# Editing a nanobody against a FAT domain-containing protein

The target is a FAT domain-containing protein from *Macrostomum lignano*.

Target sequence, which may cover only one domain: MSCNQLELDNDCRSHSLPSGVWADALIQLEVTNRMPYNSLLAWYRRALSCCPYSVRLWCQLADCQLRRGAPWPAVRDTLDAALNSGLHSESDLALLDAKLRFCAAVYFYRNLLETKRH

Starting nanobody (the binder), numbered sequentially along its chain: QVQLVESGGGLVQAGGSLKVSCAASGRTFSKLDMAWFRQAPGKEREFVSGITTGRFTFYADSVKGRFTISRDNTKNTVSLQMDSLKPEDTAVYYCAANESGRYLINRPENYAYWGQGTQVTVSS

Co-folded model of the target and the binder:
């Protein structure tokens, strides 16, 4: 099963597309279509506007940003926005907080390695 | 300090479109989350839409699919494009801002800066 870009655009305007369908399609856009980061980020923004409570989509974007070497403020802003969306489940909040701490540690470690290269 | 000035309000027929804009001055706009709230006579101020520094957008259910928020960090503006307008969209629309951080974006008490509002009236 796959979604093309036109199908995503139409379904987003109808606001009925499930977050799992978004998540799968965005992976295909990244991997199969080799979509540039800025275009892929724009699609994630559309998906998250439609499905702002999907912890999976927020975390998937953060992972994408990590893979693409986005600066730490971009990843922090993503996970802060996820927390600001009004997620109310304690387990969802804990997952997002754990993700934020993990990503912060990755950036701290990356920065430490750069400093030690001399 | 941040000063916010709304513009673009007016009278429009039901089914029509209108764009309201908010110009920000003072502190660095790129570090501000921006939001639109509205208040109809006799009602409490309600969240309409918000946009973060990362350009993530949020919408109240009543406007989702009809309204589009955007920001231009070079012009220090936030805009709300309102399509398929209904008489119940009639209200004073307020621009609000707060430094980015962890807070519920749809709560008016979380916003430090407010504009004076612009009237939008949708006739039957």
């Amino acid at each position: 099963m796959s979604c093309n870009q036109l199908e995503l655009d139409n379904d987003c305007r109808s606001h009925s597309l499930p977050s799992g369908v978004w998540a799968d399609a965005l992976i295909q856009l990244e991997v199969t279509n080799r979509m540039p980061y800025n275009s892929l980020l724009a699609w994630y923004r559309r998906a998250l506007s439609c499905c702002p409570y999907s912890v999976r989509l927020w975390c998937q974007l953060a992972d994408c940003q990590l893979r693409r070497g986005a600066p730490w403020p971009a990843v922090r802003d993503t996970l802060d926005a996820a927390l600001n969306s009004g997620l109310h489940s304690e387990s969802d909040l804990a997952l997002l907080d754990a993700k934020l701490r993990f990503c912060a540690a990755v950036y701290f470690y990356r920065n430490l390695l750069e400093t030690k290269r001399h | 300090q941040v000063q916010l000035v709304e513009s673009g309000g007016g009278l429009v027929q039901a089914g029509g479109s209108l764009k309201v804009s908010c110009a920000a001055s003072g502190r660095t706009f790129s570090k501000l989350d921006m939001a639109w709230f509205r208040q109809a006579p006799g009602k409490e101020r309600e969240f309409v839409s918000g946009i973060t520094t990362g350009r993530f957008t949020f919408y109240a259910d009543s406007v989702k699919g009809r309204f589009t928020i955007s920001r231009d960090n070079t012009k220090n503006t936030v805009s709300l494009q309102m399509d398929s307008l209904k008489p119940e969209d009639t209200a004073v629309y307020y621009c609000a801002a707060n430094e980015s951080g962890r807070y519920l974006i749809n709560r008016p008490e979380n916003y430090a800066y407010w504009g004076q509002g612009t009237q939008v009236t949708v006739s039957s």

All structures and binding effects here are computed estimates, and experiments would be needed to confirm them.

## Step 1. R102F

The binder's Arg102, in CDR3, forms a salt bridge with target Asp97 and rests against target Leu83. For R102F, the model expects binding to fall sharply. The variant cannot be placed reliably on the target. Phenylalanine could suit a leucine neighbour, but it cannot pair with a carboxylate, so the lost salt bridge is a likely cause. The starting design remains the parent sequence, the best so far and the base for the next edit.

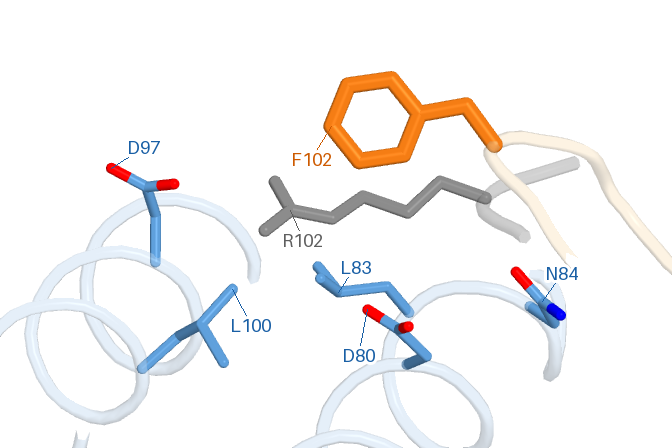
R102F overlaid on the parent's pose near target Asp80, Leu83 and Asp97, with the old side chain gray, the new one orange and target residues blue. In every panel, a dashed line is a polar contact in that particular model; the text goes by what most predictions agree on, which may be fewer bonds.

## Step 2. I105P

Ile105, in the binder's CDR3, makes a backbone-to-backbone hydrogen bond with target Asn84. Against the target, the I105P form is predicted to perform far worse than the parent sequence. No dependable complex emerges. Proline lacks an amide hydrogen and restricts backbone angles, and either property could disrupt that bond. Ile105 stays.

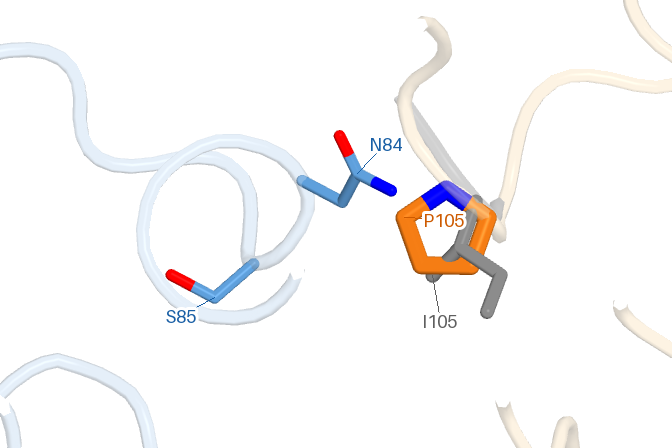
I105P overlaid on the parent's pose, beside target Asn84 and Ser85.

## Step 3. L104F

The binder's Leu104, also in CDR3, only grazes target Leu83, Asn84 and Gly86. L104F, when placed in the parent sequence, shifts predicted binding very unfavourably. The model finds no convincing docked arrangement. Such light contacts do not explain so large a loss, though a bulky, rigid ring may crowd the neighbouring backbone bonds to Asn84. The edit is dropped.

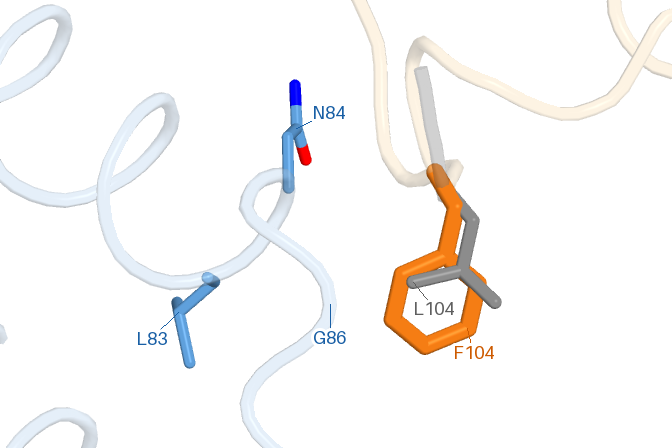
L104F overlaid on the parent's pose, with target Leu83, Asn84 and Gly86.

## Step 4. F58Y

In CDR2, the binder's Phe58 lies against target Pro52, Trp58, Ala81 and Ser85. In this model, F58Y appears to leave the binder much worse at binding the target. Its position on the target becomes uncertain. Tyrosine adds only a hydroxyl, which suggests that this largely nonpolar site fits phenylalanine closely and has little room or hydrogen-bonding support for a polar tip. Phe58 is kept.

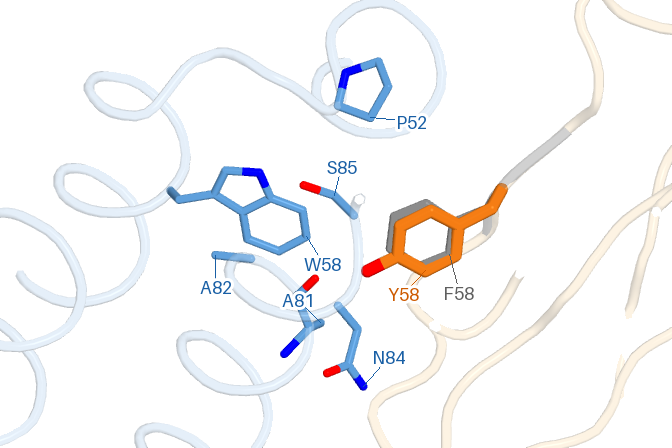
F58Y overlaid on the parent's pose, among target Pro52, Trp58, Ala81 and Ser85.

## Step 5. F56I

The binder's Phe56, in CDR2, nestles among the target's helical residues Arg45, Leu48, Trp58, Leu61, Thr78 and Ala81. Under the F56I variant, interaction with the target is predicted to be strongly disfavoured. No trustworthy binding mode is found. Isoleucine is hydrophobic, but it is shorter and branches near the backbone, so it probably cannot fill the space that the flat ring occupies. The parent sequence is unchanged.

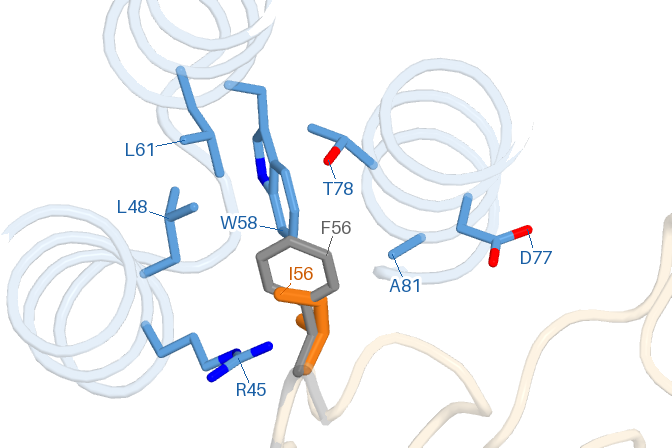
F56I overlaid on the parent's pose, with target Arg45, Leu48, Trp58, Leu61, Thr78 and Ala81.

## Step 6. R55Y

Arg55, in the binder's CDR2, leans on target Arg45, bringing positive charges close together. For R55Y, the model expects binding to rise. Tyr55 keeps the contact with Arg45 without the like charge. Relief of repulsion is the likely gain, and an aromatic ring is also a good general partner for an arginine side chain. R55Y joins the parent sequence.

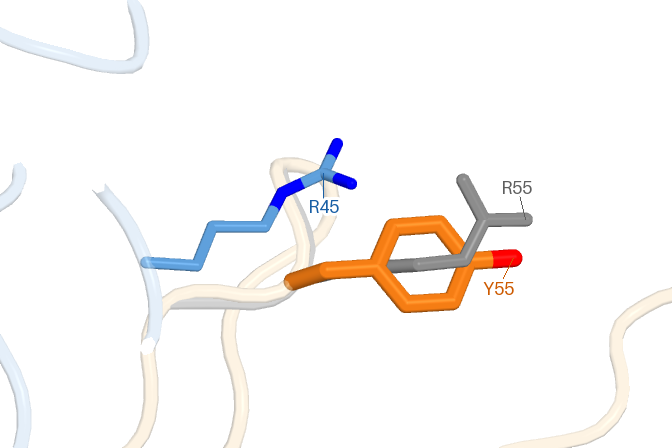
R55Y next to target Arg45.

## Step 7. F56Y

The binder's Phe56 still sits among target Arg45, Leu48, Trp58, Leu61, Thr78 and Ala81. Against the target, the F56Y form is computed to perform far worse than the parent sequence. The model cannot settle on a bound structure. The ring survives this edit, so aromatic character alone seems insufficient: the hydroxyl may clash or be buried without a partner. Phe56 stays.

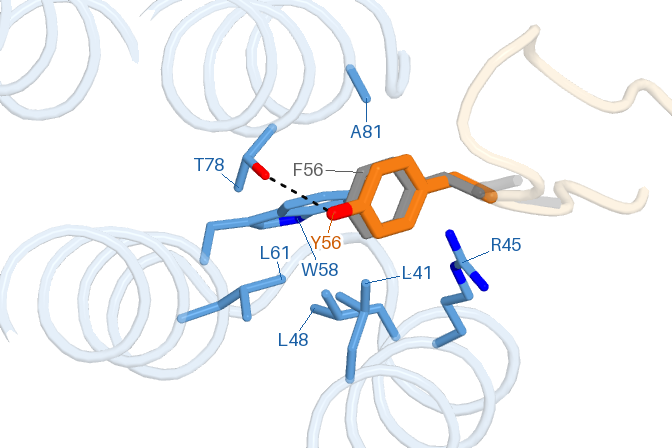
F56Y among target Leu41, Arg45, Leu48, Trp58, Leu61, Thr78 and Ala81.

## Step 8. R102K

In the current parent sequence, the binder's Arg102 forms salt bridges with both Asp80 and Asp97 of the target and touches its Leu83. R102K, when placed in this parent, shifts predicted binding unfavourably. Lys102 keeps Leu83 and Asp97 but loses the bridge to Asp80. Arginine's broad guanidinium group can probably span the aspartates in a way that lysine's compact amino group cannot. Arg102 is retained.

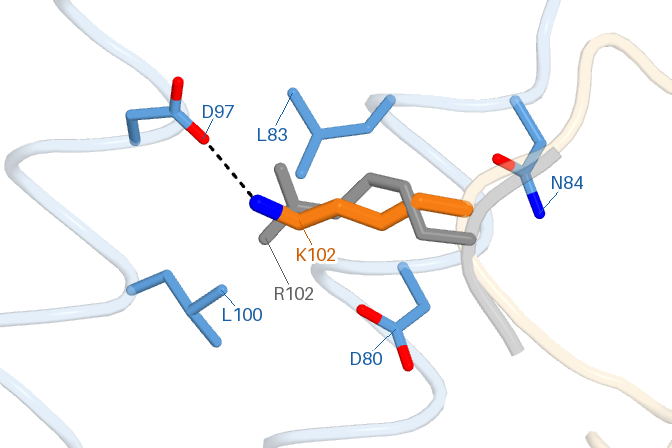
R102K with target Asp80, Leu83 and Asp97.

## Step 9. R102M

This edit again replaces the binder's Arg102, the partner of target Asp80, Asp97 and Leu83. In this model, R102M appears to leave the binder much worse at binding the target. No reliable complex is obtained. Methionine is long and flexible, like arginine, but uncharged. Both neutral replacements fare worse than lysine does, which points to positive charge as the main requirement. The edit is discarded.

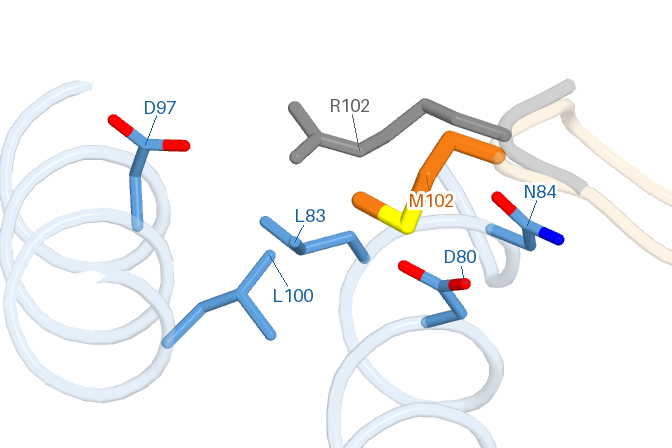
R102M overlaid on the parent's pose, near target Asp80, Leu83 and Asp97.

## Step 10. Y103N

The binder's Tyr103, in CDR3, hydrogen-bonds to target Asn84 through its backbone. Under the Y103N variant, interaction with the target is predicted to be favoured. Asn103 keeps that bond, and the neighbouring binder residue Leu104 now sits firmly against Asn84. The ring had no steady contact of its own, and a smaller side chain may let the loop settle closer. Y103N is carried forward alongside R55Y.

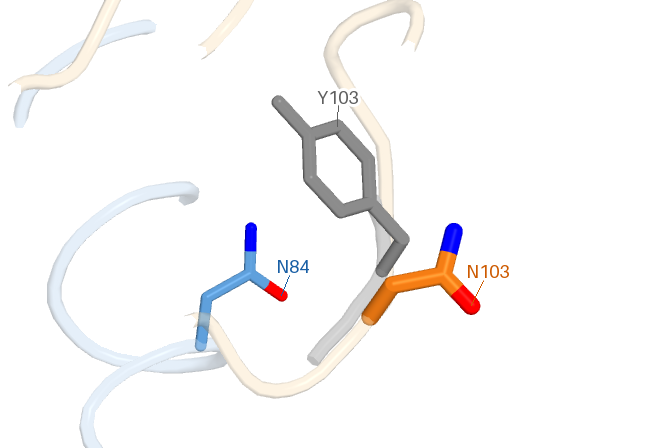
Y103N beside target Asn84.

## Step 11. F58M

In this parent sequence, the binder's Phe58 contacts target Pro52, Trp58 and Ser85. For F58M, the model expects binding to fall steeply. The variant has no well-defined placement. Methionine preserves nonpolar character, but its flexible chain probably cannot replace a flat, rigid face against proline and tryptophan. Phe58 remains.

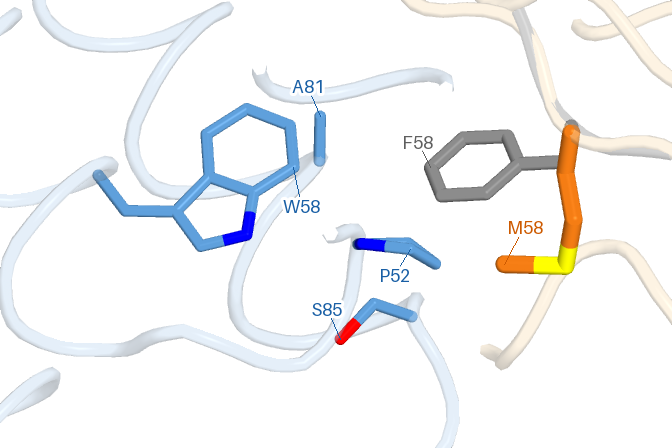
F58M overlaid on the parent's pose, with target Pro52, Trp58, Ala81 and Ser85.

## Step 12. F56S

The binder's Phe56 occupies the pocket lined by target Arg45, Leu48, Trp58, Leu61, Thr78 and Ala81. Against the target, the F56S form is predicted to perform far worse than the parent sequence. The model yields no credible docking. Small, polar serine would leave most of the pocket empty. Together with isoleucine and tyrosine, this suggests that size, shape and a nonpolar tip all matter here. The edit is not kept.

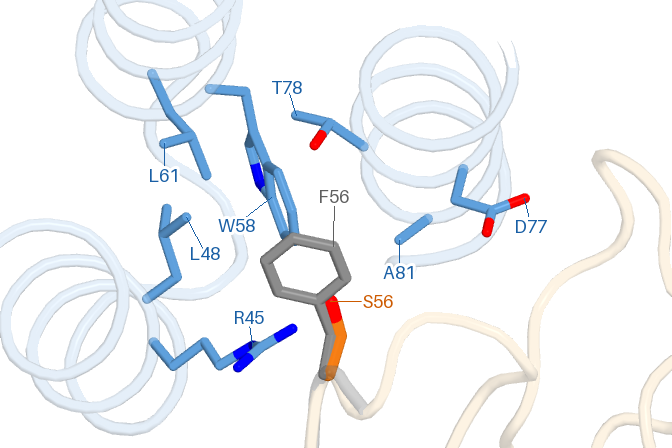
F56S overlaid on the parent's pose, among target Arg45, Leu48, Trp58, Leu61, Thr78 and Ala81.

## Step 13. G101Y

Gly101, in the binder's CDR3, makes a backbone hydrogen bond to target Asn84. G101Y, when placed in the parent sequence, shifts computed binding very unfavourably. Tyr101 retains the bond, so the contacts do not account for the loss. Glycine can adopt backbone angles that are costly for other residues, and the loop may depend on that freedom. Gly101 stays.

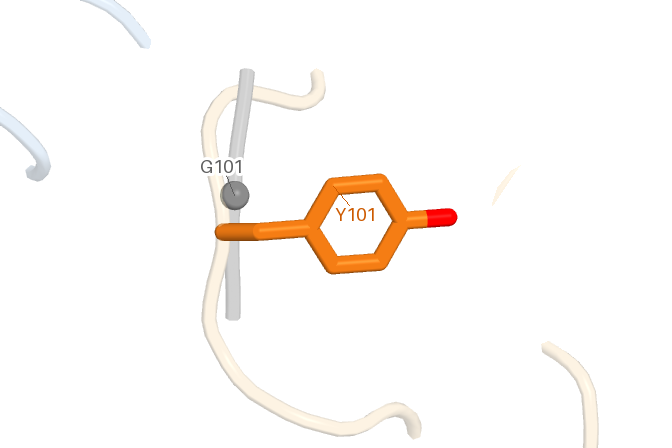
G101Y, with no target residue near enough to be drawn.

## Step 14. L104V

The binder's Leu104 now rests against target Asn84 and Gly86. In this model, L104V appears to leave the binder no better or worse at binding the target. Val104 makes only glancing contact with the same residues. A somewhat smaller aliphatic side chain seems adequate, so the closer contact of leucine may contribute little. With no clear gain, the parent sequence keeps Leu104.

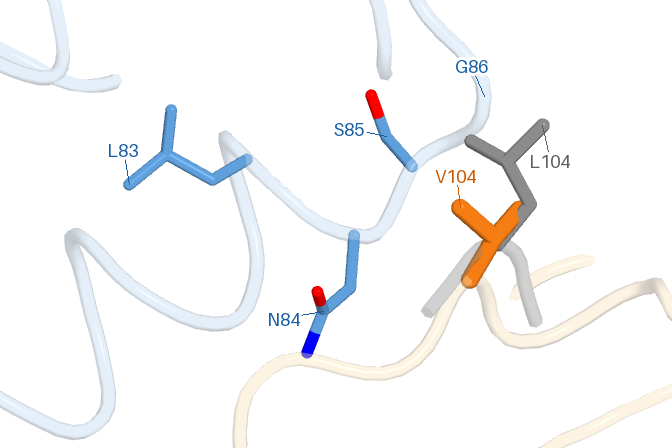
L104V alongside target Leu83, Asn84, Ser85 and Gly86.

## Step 15. L104S

The same binder residue, Leu104, in contact with target Asn84 and Gly86, now becomes serine. Under the L104S variant, interaction with the target is predicted to be disfavoured. Ser104 brushes those residues just as valine does, so the contacts do not distinguish the two. Taking phenylalanine into account as well, the position seems to prefer moderate nonpolar bulk, perhaps to support the loop. Leu104 is kept.

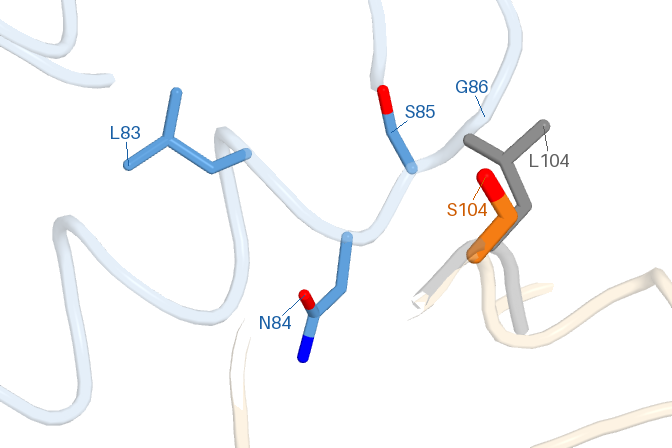
L104S alongside target Leu83, Asn84, Ser85 and Gly86.

## Step 16. F58H

The binder's Phe58 presents its ring to target Pro52, Trp58 and Ser85. For F58H, the model expects binding to fall a long way. The bound arrangement can no longer be assigned with confidence. Histidine is flat and aromatic, but smaller and more polar. With tyrosine and methionine, it supports the inference that the site needs a ring that is both well fitted and nonpolar. The parent sequence stands.

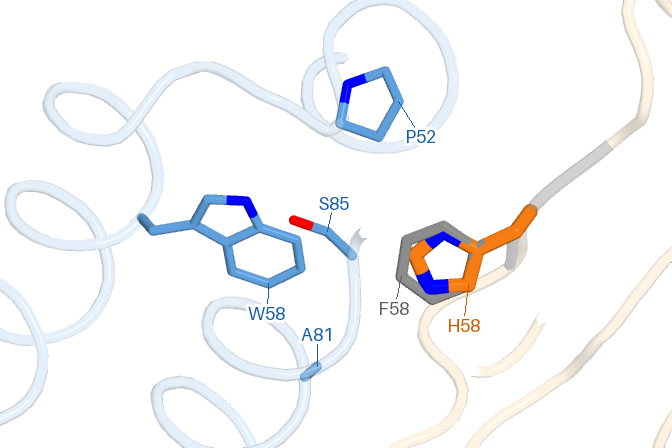
F58H overlaid on the parent's pose, near target Pro52, Trp58, Ala81 and Ser85.

## Step 17. D33N

Asp33, in the binder's CDR1, has no consistent contact with the target. The D33N form is predicted to perform on a par with the parent sequence. Asn33 comes just within reach of target Asn84. The edit removes a charge while preserving size, and neither that nor the faint new contact seems to matter much. Asp33 remains.

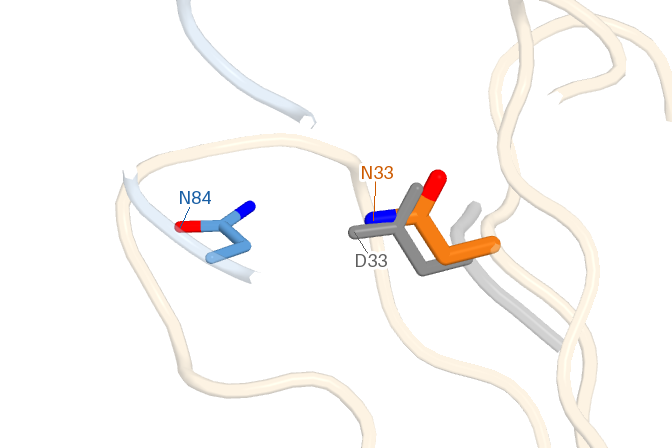
D33N near target Asn84.

## Step 18. S100R

Ser100, in the binder's CDR3, makes no lasting contact with the target. S100R, when placed in the parent sequence, shifts predicted binding favourably. Arg100 forms a salt bridge with target Asp77 and lies along target Arg76, despite their like charges. The longer side chain reaches a partner that serine does not, and the new bridge and packing probably outweigh the repulsion. S100R is carried forward.

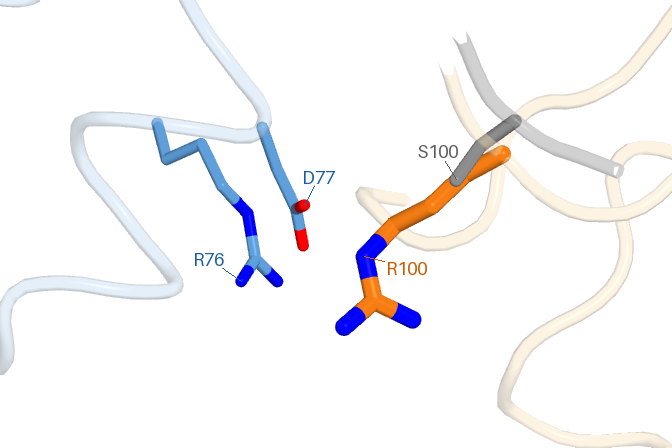
S100R with target Arg76 and Asp77.

## The resulting design

The best design overall carries R55Y, Y103N and S100R. It is predicted to bind far better than the starting nanobody, and its interface is modelled with confidence.

Final sequence: QVQLVESGGGLVQAGGSLKVSCAASGRTFSKLDMAWFRQAPGKEREFVSGITTGYFTFYADSVKGRFTISRDNTKNTVSLQMDSLKPEDTAVYYCAANERGRNLINRPENYAYWGQGTQVTVSS

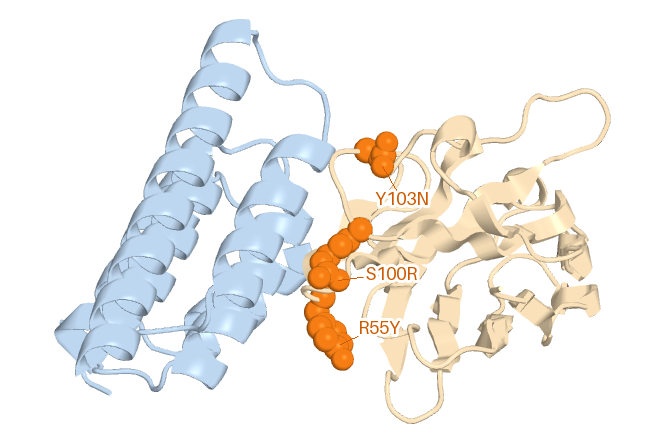
The whole final complex, with the target pale blue, the binder pale orange and the side chains that differ from the start shown as orange spheres.

## What this target wants from a binder

In CDR2, the predictions favour phenylalanine at binder positions 56 and 58. Phe56 fills the pocket around target Leu48, Trp58 and Leu61, while Phe58 covers target Pro52, Trp58, Ala81 and Ser85. Every replacement tried, even tyrosine, brings a large predicted loss. At binder position 55, neutral, aromatic tyrosine suits target Arg45 better than arginine does. The binder's Gly54 and Thr57 hydrogen-bond to target Arg45 and Ser49, respectively, but neither is tested by an edit.

In CDR3, the predictions favour arginine at binder position 102, facing target Asp80 and Asp97, and at position 100, facing target Asp77. Target Asn84 holds the loop through the backbones of binder residues 101, 103 and 105. Around it, the model prefers glycine at 101, asparagine over tyrosine at 103, leucine or valine at 104, and isoleucine over proline at 105.

The predictions argue against changing the shape or polarity of either phenylalanine, swapping Arg102 for lysine or a neutral residue, and putting a large ring at 101 or 104, serine at 104 or proline at 105. Like charges need judging in context: removing one beside target Arg45 appears to help, while one beside target Arg76 appears acceptable when it comes with a salt bridge.